# Nanobody design against a Bacteroidota cyclase

Target, a cyclase from Bacteroidota: MATIILSHDVKDFAAWKPHYDGDSPRREGAGFKQLAVGTDASNPNKVYMIWQGDPKVLEKMLQDPELGAKMKEAGVISKPEVIVINS

Starting nanobody, numbered sequentially along the chain: EVQLQASGGGLVQPGGSLRLSCAASGITLNFFDLSWYRQAPGKQREVVATISWYDGAKYQDSVEGRFTISRDMAKNTVYLQMNSLKPEDTAVYFCNAKFTVLRLREYWGQGTQVTVSS

Predicted starting complex, target first:
């Protein structure tokens, strides 16, 4: 179990958020707990997400082409960044 | 096991065209930056073209307008269309996939020889 910080840019946060919320079963089914989701205080279209879960499972999720397609449909416009905090 | 299989090289006359292919197995190319590099005899390997996951393609000045990098996610393959080939383009061409989302992962294909000669 690790704390995972994810970020990426979106075209429009308000348009993106329903897609993110609707994908909650995928995250929860993979064992991830959402701790936070929101935007950079200085950039309303830079999204940060904080999850708890297994980084190896996340790596496997990132190999799923359906996830990539859904992220583009939701308006993700940059490469996801991931920071894993071990403790 | 991750493999990048580069193919499509050959001997061609100046002004001709070739299409290089690089098919991936063992990974999907989601979220990878994909590049073609080349290495001529006695020279350092150099980047020729790069396509980012989110559509940015960049080209070395000497090939811009002649070469096009593209990808086909259904075939898990990246391409380099090379038009108006010049003798200076003669080199071994390598595909590269770089993944920086969780941690750096970098994979190289074996080279494919392109020879432009009259």
């Amino acid at each position: 179990m690790a704390t995972i910080i994810l970020s990426h840019d979106v075209k429009d946060f308000a348009a993106w958020k329903p897609h993110y919320d609707g994908d909650s079963p995928r995250r929860e089914g993979a064992g991830f707990k959402q701790l936070a989701v929101g935007t950079d205080a200085s950039n309303p279209n830079k999204v940060y997400m904080i999850w708890q879960g297994d980084p190896k499972v996340l790596e496997k999720m990132l190999q799923d082409p359906e996830l990539g397609a859904k992220m583009k449909e939701a308006g993700v416009i940059s490469k996801p960044e991931v920071i894993v905090i071990n403790s | 096991e991750v493999q990048l299989q580069a193919s499509g090289g050959g001997l061609v006359q100046p002004g001709g065209s070739l299409r290089l292919s690089c098919a991936a197995s063992g990974i999907t190319l989601n979220f990878f930056d994909l590049s073609w590099y080349r290495q001529a005899p006695g020279k350092q390997r150099e980047v020729v073209a790069t396509i980012s996951w989110y559509d940015g393609a960049k080209y070395q000045d000497s090939v811009e307008g002649r070469f096009t990098i593209s990808r086909d996610m259904a075939k898990n393959t990246v391409y380099l269309q090379m038009n108006s080939l010049k003798p200076e383009d003669t080199a071994v061409y390598f595909c590269n996939a770089k993944f920086t989302v969780l941690r750096l992962r970098e994979y190289w294909g074996q080279g494919t020889q392109v020879t432009v000669s009259s």

All structures and binding changes here came from computational prediction, and none was measured in the lab.

## CDR1 and the target's Gln63 to Pro65 stretch

Trial 1 combined N30M, Y54W and R105H. In the starting nanobody, the first reference, Asn30 hydrogen-bonded to the backbone of the target's Asp64. Tyr54 lay against the target's Lys72, Val76 and Ile77 and bonded to the Val76 backbone, while Arg105 formed a salt bridge with the target's Glu59. The set was predicted to be harmful. No reliable pose emerged, and the loss could not be assigned to any one edit.

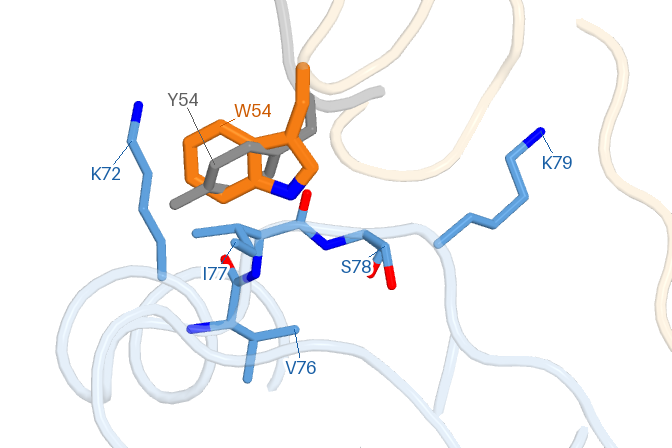
Y54W near the target's Lys72, Val76 and Ile77, with the old side chain in gray, the new one in orange and target residues in blue. Only one of the repeated predictions is pictured each time, with dashes for its possible hydrogen bonds; a bond that most other predictions lack is treated as absent in the text.

Trial 2 made N30G alone, at the asparagine bonded to the target's Asp64 backbone. This was predicted to be harmful, and the complex could not be modelled with confidence. Glycine has no side-chain amide to offer a hydrogen bond, and it may also have loosened CDR1.

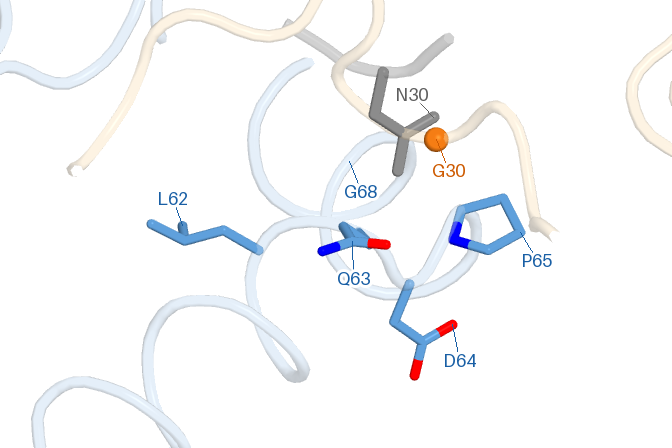
N30G beside the target's Gln63, Asp64 and Pro65.

Trial 3 brought together T28S, F32Y and L104Y. Thr28 hydrogen-bonded to the side chain and backbone of the target's Gln63, Phe32 only grazed that residue, and Leu104 had no lasting contact. The combination was predicted to be helpful and became the reference. Ser28 rested on Gln63 and kept a bond to its backbone, and the binder's Asn30 gained contact with the target's Pro65. Neither tyrosine engaged the target appreciably. CDR1 may have seated better, though no edit could be credited individually.

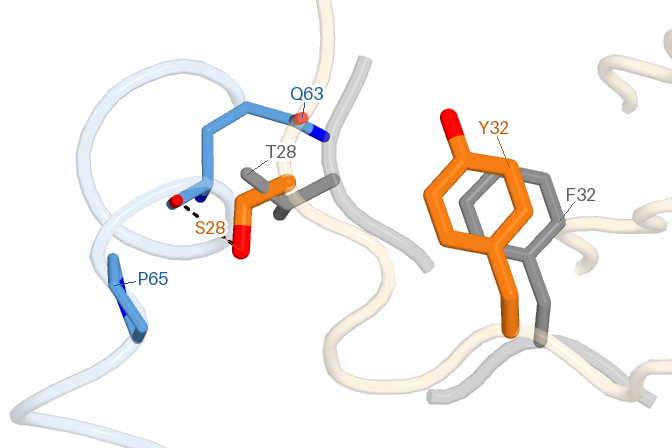
T28S and F32Y near the target's Gln63 and Pro65.

Trial 4 tested S28Q, N30W, F31Q and T100D. Ser28 sat on the target's Gln63, and Asn30 bonded to the target backbone at Leu62 and Asp64. Phe31 covered the target's Leu62, Leu67, Gly68, Met71 and Pro80, and Thr100 hydrogen-bonded to its Lys79. Together the edits were predicted to be harmful. Gln28 lost contact, Trp30 spread over the target from Gln63 to Gly68, and Asp100 made a salt bridge with Lys79. Gln31 only bonded to the Leu62 backbone, so lost hydrophobic cover may have outweighed the new contacts.

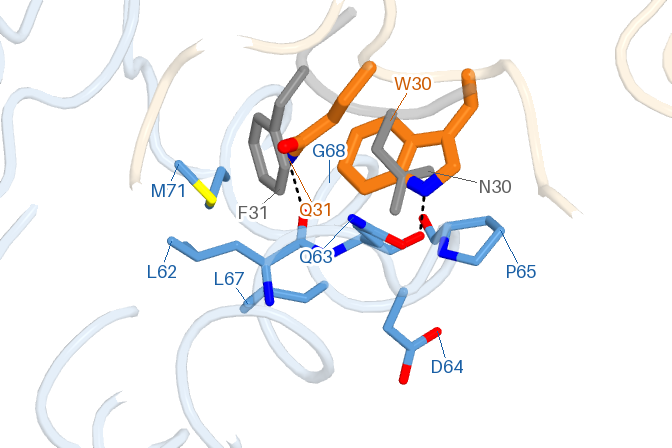
N30W and F31Q against the target's Leu62, Pro65, Leu67 and Met71.

## The charged contacts at Glu59 and Lys79

Trial 5 introduced Y32S, D55L, R103S and R105L. Tyr32 brushed the target's Gln63, Asp55 had no stable partner, and both arginines formed salt bridges with the target's Glu59. The prediction was that this would be very harmful, and it gave no dependable pose. Removing both positive charges facing Glu59 was a plausible cause, though it was not tested separately.

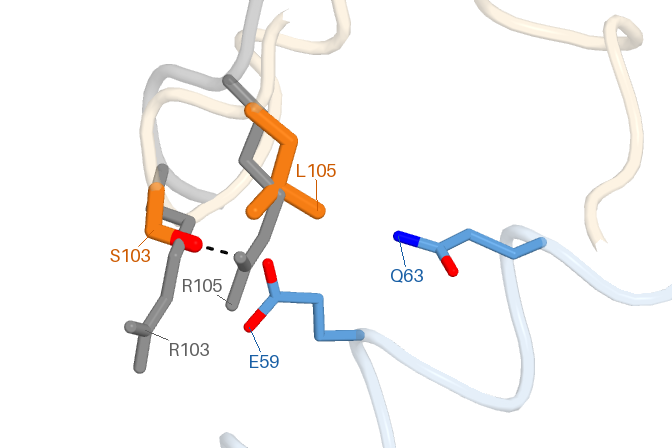
R103S and R105L near the target's Glu59 and Gln63.

In trial 6 the edits were S28M, D33N and R103P. Ser28 bonded to the backbone of the target's Gln63, while Asp33 and Arg103 paired with the target's Lys79 and Glu59, respectively. These edits were predicted to be very harmful, leaving the pose uncertain. Neither Asn33 nor Pro103 could form a salt bridge, and proline may have distorted CDR3.

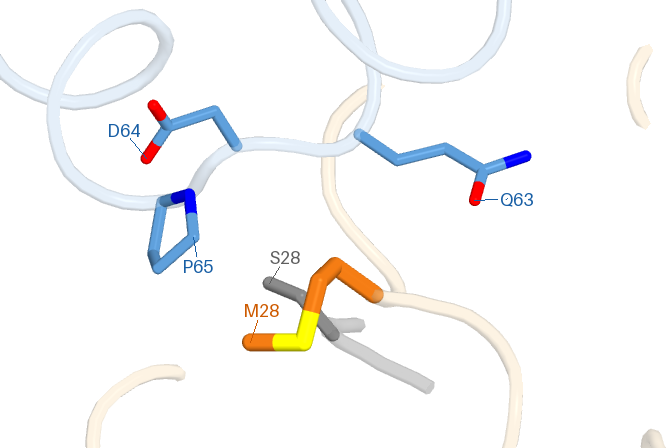
S28M beside the target's Gln63, Asp64 and Pro65.

Trial 7 changed only the binder's partner for the target's Lys79, through D33I. The edit was predicted to be harmful. Ile33 made no lasting contact, the binder's Asn30 lost its bond to the target's Leu62 backbone, and Tyr54 left the target's Ile77. An acidic group probably suited the lysine's surroundings better than a branched hydrocarbon did.

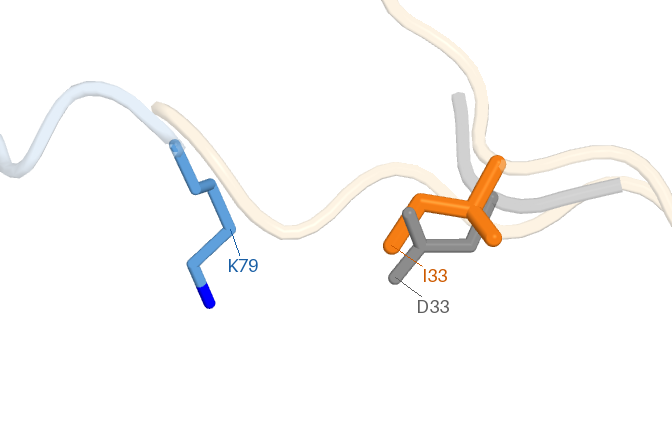
D33I opposite the target's Lys79.

Trial 8 combined N30D, Y54F, L102Y and R105N. Asn30 bonded to the target backbone at Leu62 and Asp64, and Tyr54 lay along the target's Ile77, Ser78 and Lys79. Leu102 touched the target's Glu59 and Val82, and Arg105 paired with Glu59. A very harmful effect was predicted, with no trustworthy pose. Aspartate cannot donate the hydrogen bonds that asparagine can, and Asn105 lacked the charge for Glu59; either could have contributed.

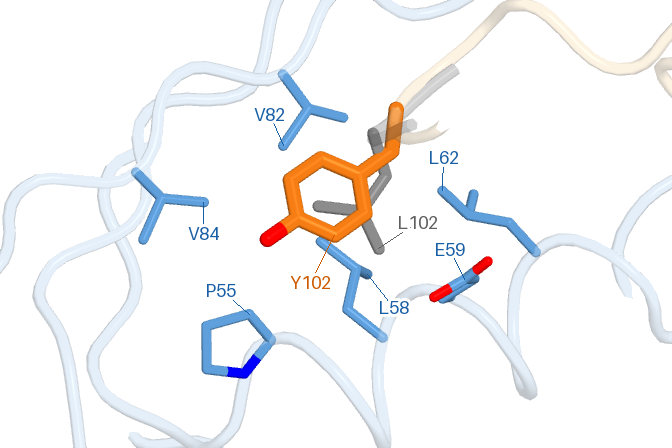
L102Y near the target's Leu58, Glu59 and Val82.

Trial 9 applied D33S, Y54L and T100L. All three original residues met the target's Lys79: Asp33 by a salt bridge, Thr100 by a hydrogen bond, and Tyr54 by packing that extended to Ile77 and Ser78. The trio was predicted to be very harmful. The binder could not be placed reliably, perhaps because so much of the lysine's environment changed at once.

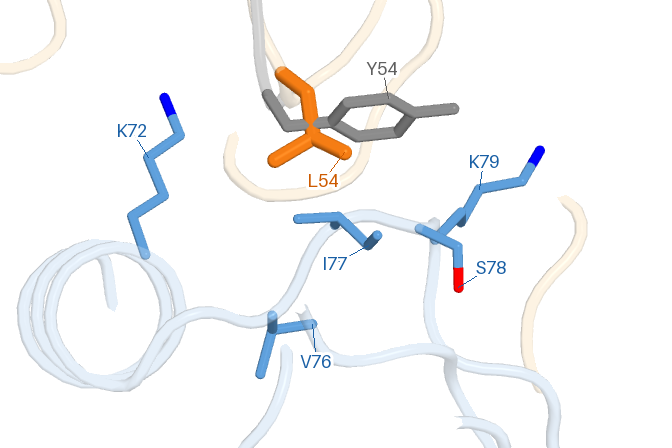
Y54L near the target's Ile77, Ser78 and Lys79.

## The Leu62 and Pro80 patch and its rim

Trial 10 made F31M, D33E, S52A and V101I. Phe31 covered the target's Leu62, Leu67, Gly68, Met71 and Pro80. Asp33 paired with the target's Lys79, Val101 touched Lys79 and Pro80, and Ser52 had no regular contact. This set was predicted to be helpful and was adopted as the reference. Met31 touched just Leu62 and Leu67, Ile101 additionally reached Leu62, and Ala52 stayed clear of the target. Glu33 scarcely met Lys79, so that salt bridge was dispensable here. The binder's Asn30 traded its backbone bond at the target's Leu62 for one at Pro65, while Ser28 lost its bond to Gln63 and Trp53 left Lys72. Better shared packing around Leu62 was a possible explanation, but no edit was isolated.

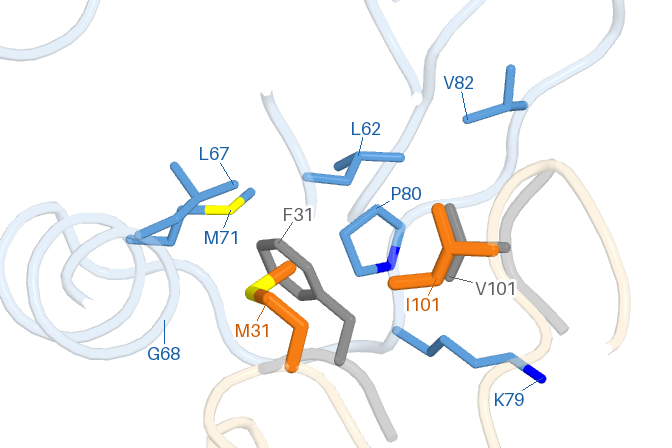
F31M and V101I around the target's Leu62, Leu67 and Pro80.

Trial 11 was I101W, at the isoleucine lying on the target's Leu62, Lys79 and Pro80. It was predicted to be harmful. Trp101 kept those contacts, and both it and the binder's Leu102 reached the target's Val82, but Met31 lost its hold on Leu62. The large ring may have crowded its neighbor off the patch.

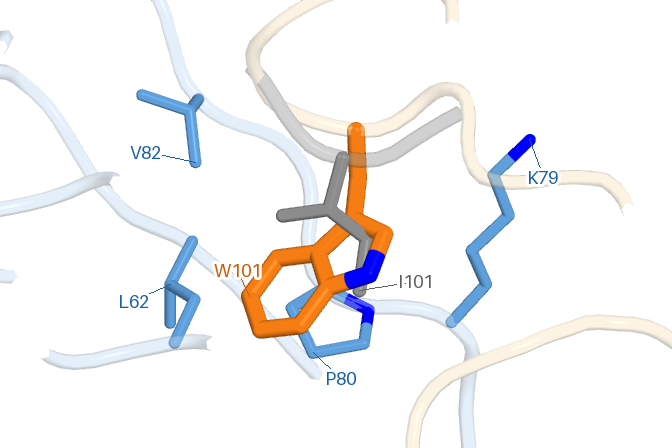
I101W against the target's Leu62, Lys79, Pro80 and Val82.

Trial 12 tested Y54R, where the tyrosine rested on the target's Ser78 and Lys79. Even alone, this edit was predicted to be very harmful, and no convincing pose remained. Arginine probably lost the packing that tyrosine's ring provided, while bringing a like charge close to Lys79.

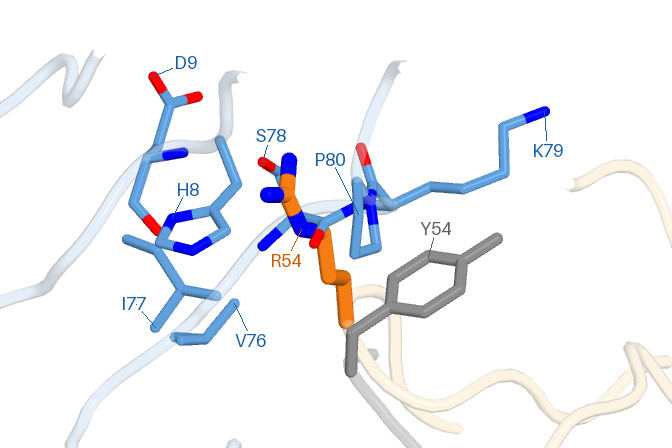
Y54R, laid onto the reference pose, near the target's Ile77, Ser78 and Lys79.

Trial 13 combined N30V, Y54D, T100P and L102H. Asn30 bonded to the target backbone at Asp64 and Pro65, Tyr54 and Thr100 met the target's Lys79, and Leu102 lay on its Leu58, Glu59 and Leu62. The result was predicted to be very harmful. Without a reliable pose the cause stayed open, though the edits removed hydrogen-bonding side chains and hydrophobic packing together.

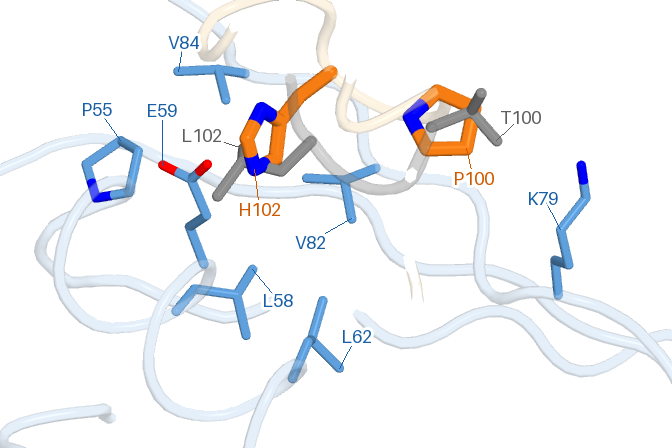
L102H and T100P near the target's Leu58, Glu59, Leu62 and Lys79.

Trial 14 consisted of S28E, E33N and F99L. Ser28 touched the target's Pro65, Glu33 lightly brushed its Lys79, and Phe99 lay on its Leu62. The group was predicted to be very harmful and yielded no credible pose. These modest original contacts did not explain so large a loss.

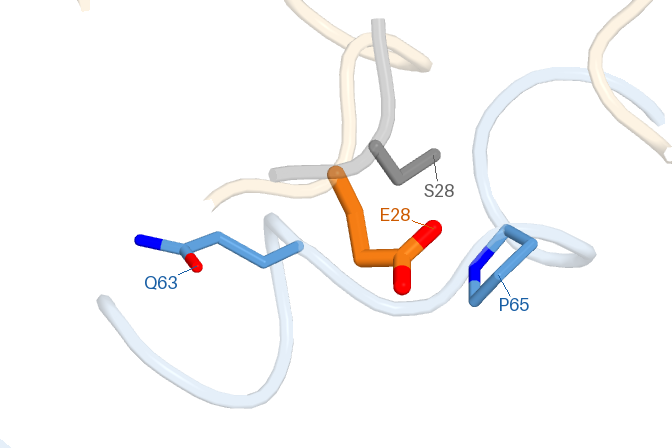
S28E near the target's Gln63 and Pro65.

Trial 15 introduced N30Y, M31T, I101F and L102F. Asn30 bonded to the target's Asp64 and Pro65 backbone, and Met31 touched its Leu62 and Leu67. Ile101 covered the target's Leu62, Lys79 and Pro80, and Leu102 its Leu58, Glu59 and Leu62. These changes were predicted to be very harmful. Tyr30 lay on the target's Pro65, Gly68 and Ala69 without hydrogen bonds, and Thr31 bonded to the Leu62 backbone but lost Leu67. Phe101 kept isoleucine's partners, while Phe102 left Leu62 and spread to Pro55, Val82 and Val84. Broader aromatic contact apparently could not replace what CDR1 gave up.

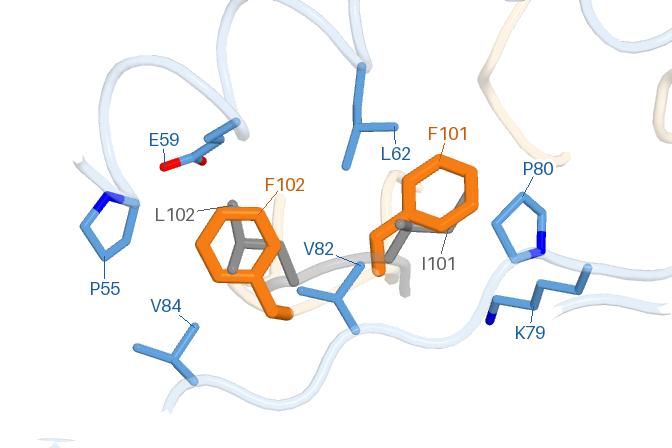
L102F and I101F near the target's Glu59, Leu62, Pro80 and Val82.

## Leu62 and the helix around Gly68

Trial 16 made F99L by itself, at the phenylalanine touching the target's Leu62. The edit was predicted to be helpful and was carried forward as the reference. Leu99 had no lasting target contact, but the binder's Asn30 exchanged its bond to the target's Asp64 for backbone bonds to Leu67 and Gly68, and Trp53 regained the target's Lys72. The smaller side chain may have let the other loops settle against this helix. By implication, the loss in trial 14 involved S28E, E33N or both.

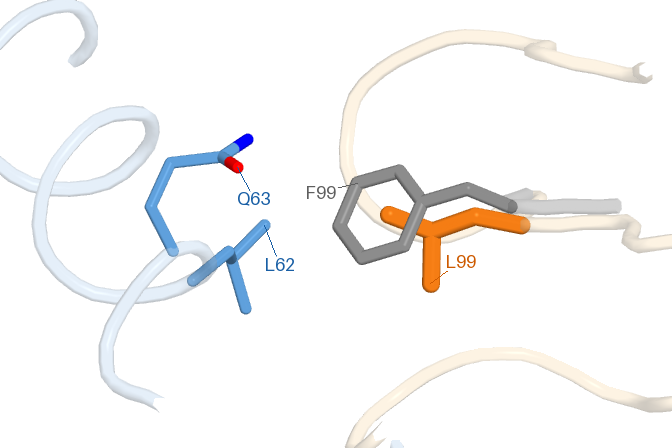
F99L near the target's Leu62 and Gln63.

Trial 17 combined S28M, N30Y and W53L. Ser28 touched the target's Pro65, and Asn30 bonded to its backbone at Pro65, Leu67 and Gly68. Trp53 spanned the target's Gly68, Met71, Lys72, Val76 and Pro80. The combination was predicted to be very harmful, with no well-defined pose. Tyrosine was unlikely to reproduce asparagine's bonds, or leucine to cover tryptophan's footprint.

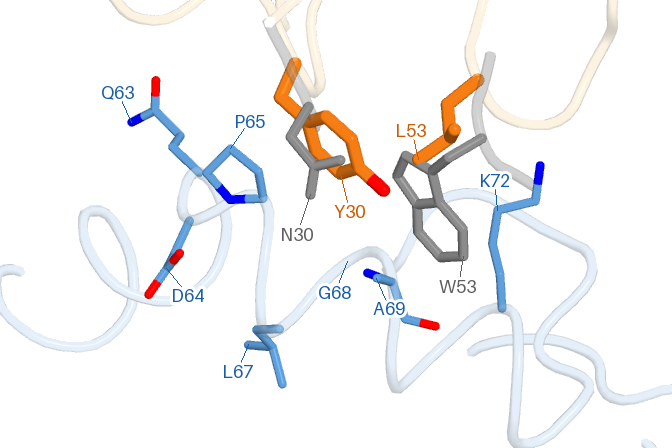
N30Y and W53L near the target's Pro65, Leu67, Gly68 and Lys72.

Trial 18 tested M31K, W53V and Y54M. Met31 touched the target's Leu62 and Leu67, Trp53 covered the target surface between Gly68 and Pro80, and Tyr54 met its Ser78 and Lys79. This was predicted to be very harmful, and the placement was unreliable. Losing both CDR2 rings and putting a charge against the leucines were each plausible causes.

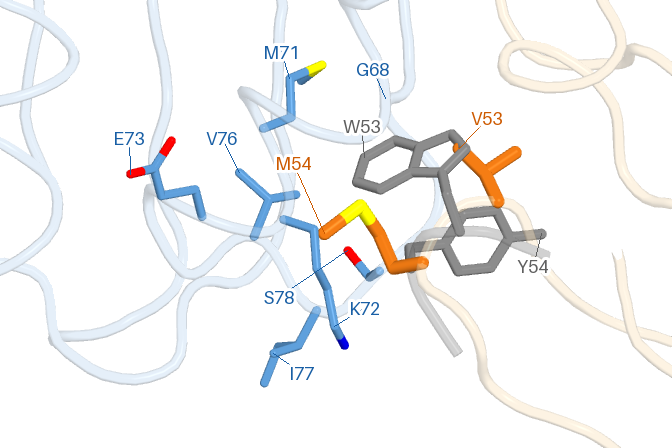
W53V and Y54M, laid onto the reference pose, near the target's Met71, Lys72, Val76 and Ser78.

Trial 19 was M31L, at the methionine on the target's Leu62 and Leu67. The swap was predicted to be harmful. Leu31 touched the same residues, but the binder's Asn30 lost its bond to the Leu67 backbone and Arg105 no longer packed against the target's Glu59. Leucine's branching may have fitted less well than methionine's flexible chain.

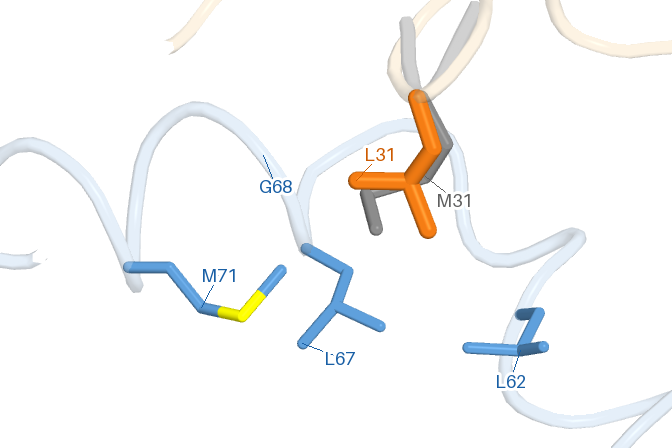
M31L against the target's Leu62, Leu67, Gly68 and Met71.

## What the target wants from a binder

The best design came from trial 16 and carried T28S, F31M, F32Y, D33E, S52A, F99L, V101I and L104Y. It was predicted to bind far better than the start, with moderate confidence in the modelled interface.

Final sequence: EVQLQASGGGLVQPGGSLRLSCAASGISLNMYELSWYRQAPGKQREVVATIAWYDGAKYQDSVEGRFTISRDMAKNTVYLQMNSLKPEDTAVYFCNAKLTILRYREYWGQGTQVTVSS

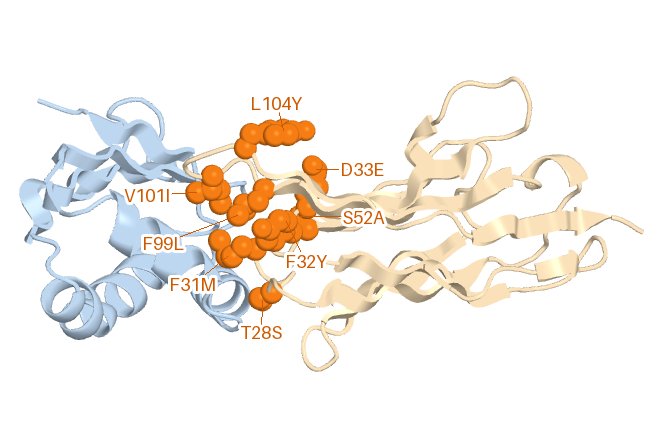
The final complex, with the target in pale blue, the binder in pale orange and side chains that differ from the start as orange spheres.

The predictions favored moderately sized hydrophobic side chains around the target's Leu62, Leu67, Pro80 and Val82, supplied by the binder's Met31, Ile101 and Leu102. Leucine was preferred to phenylalanine just off this patch, at binder position 99. The target backbone from Pro65 to Gly68 suited the amide of the binder's Asn30, with a small Ser28 nearby. Every variant that replaced Asn30 fared worse.

In CDR2, the predictions favored keeping Trp53 across the target's Gly68, Met71, Lys72 and Val76, and Tyr54 on its Ser78 and Lys79. Designs that did well also kept Arg103 and Arg105 opposite the target's Glu59, Thr100 bonded to its Lys79, and an acidic residue at binder position 33, even without a salt bridge. Support for Trp53, Thr100, Leu102 and the arginines came only from combined edits.

The clearest things to avoid, from single edits, were glycine at binder position 30, leucine at 31, isoleucine at 33, arginine at 54 and tryptophan at 101. Extra bulk often added contacts without improving predicted binding.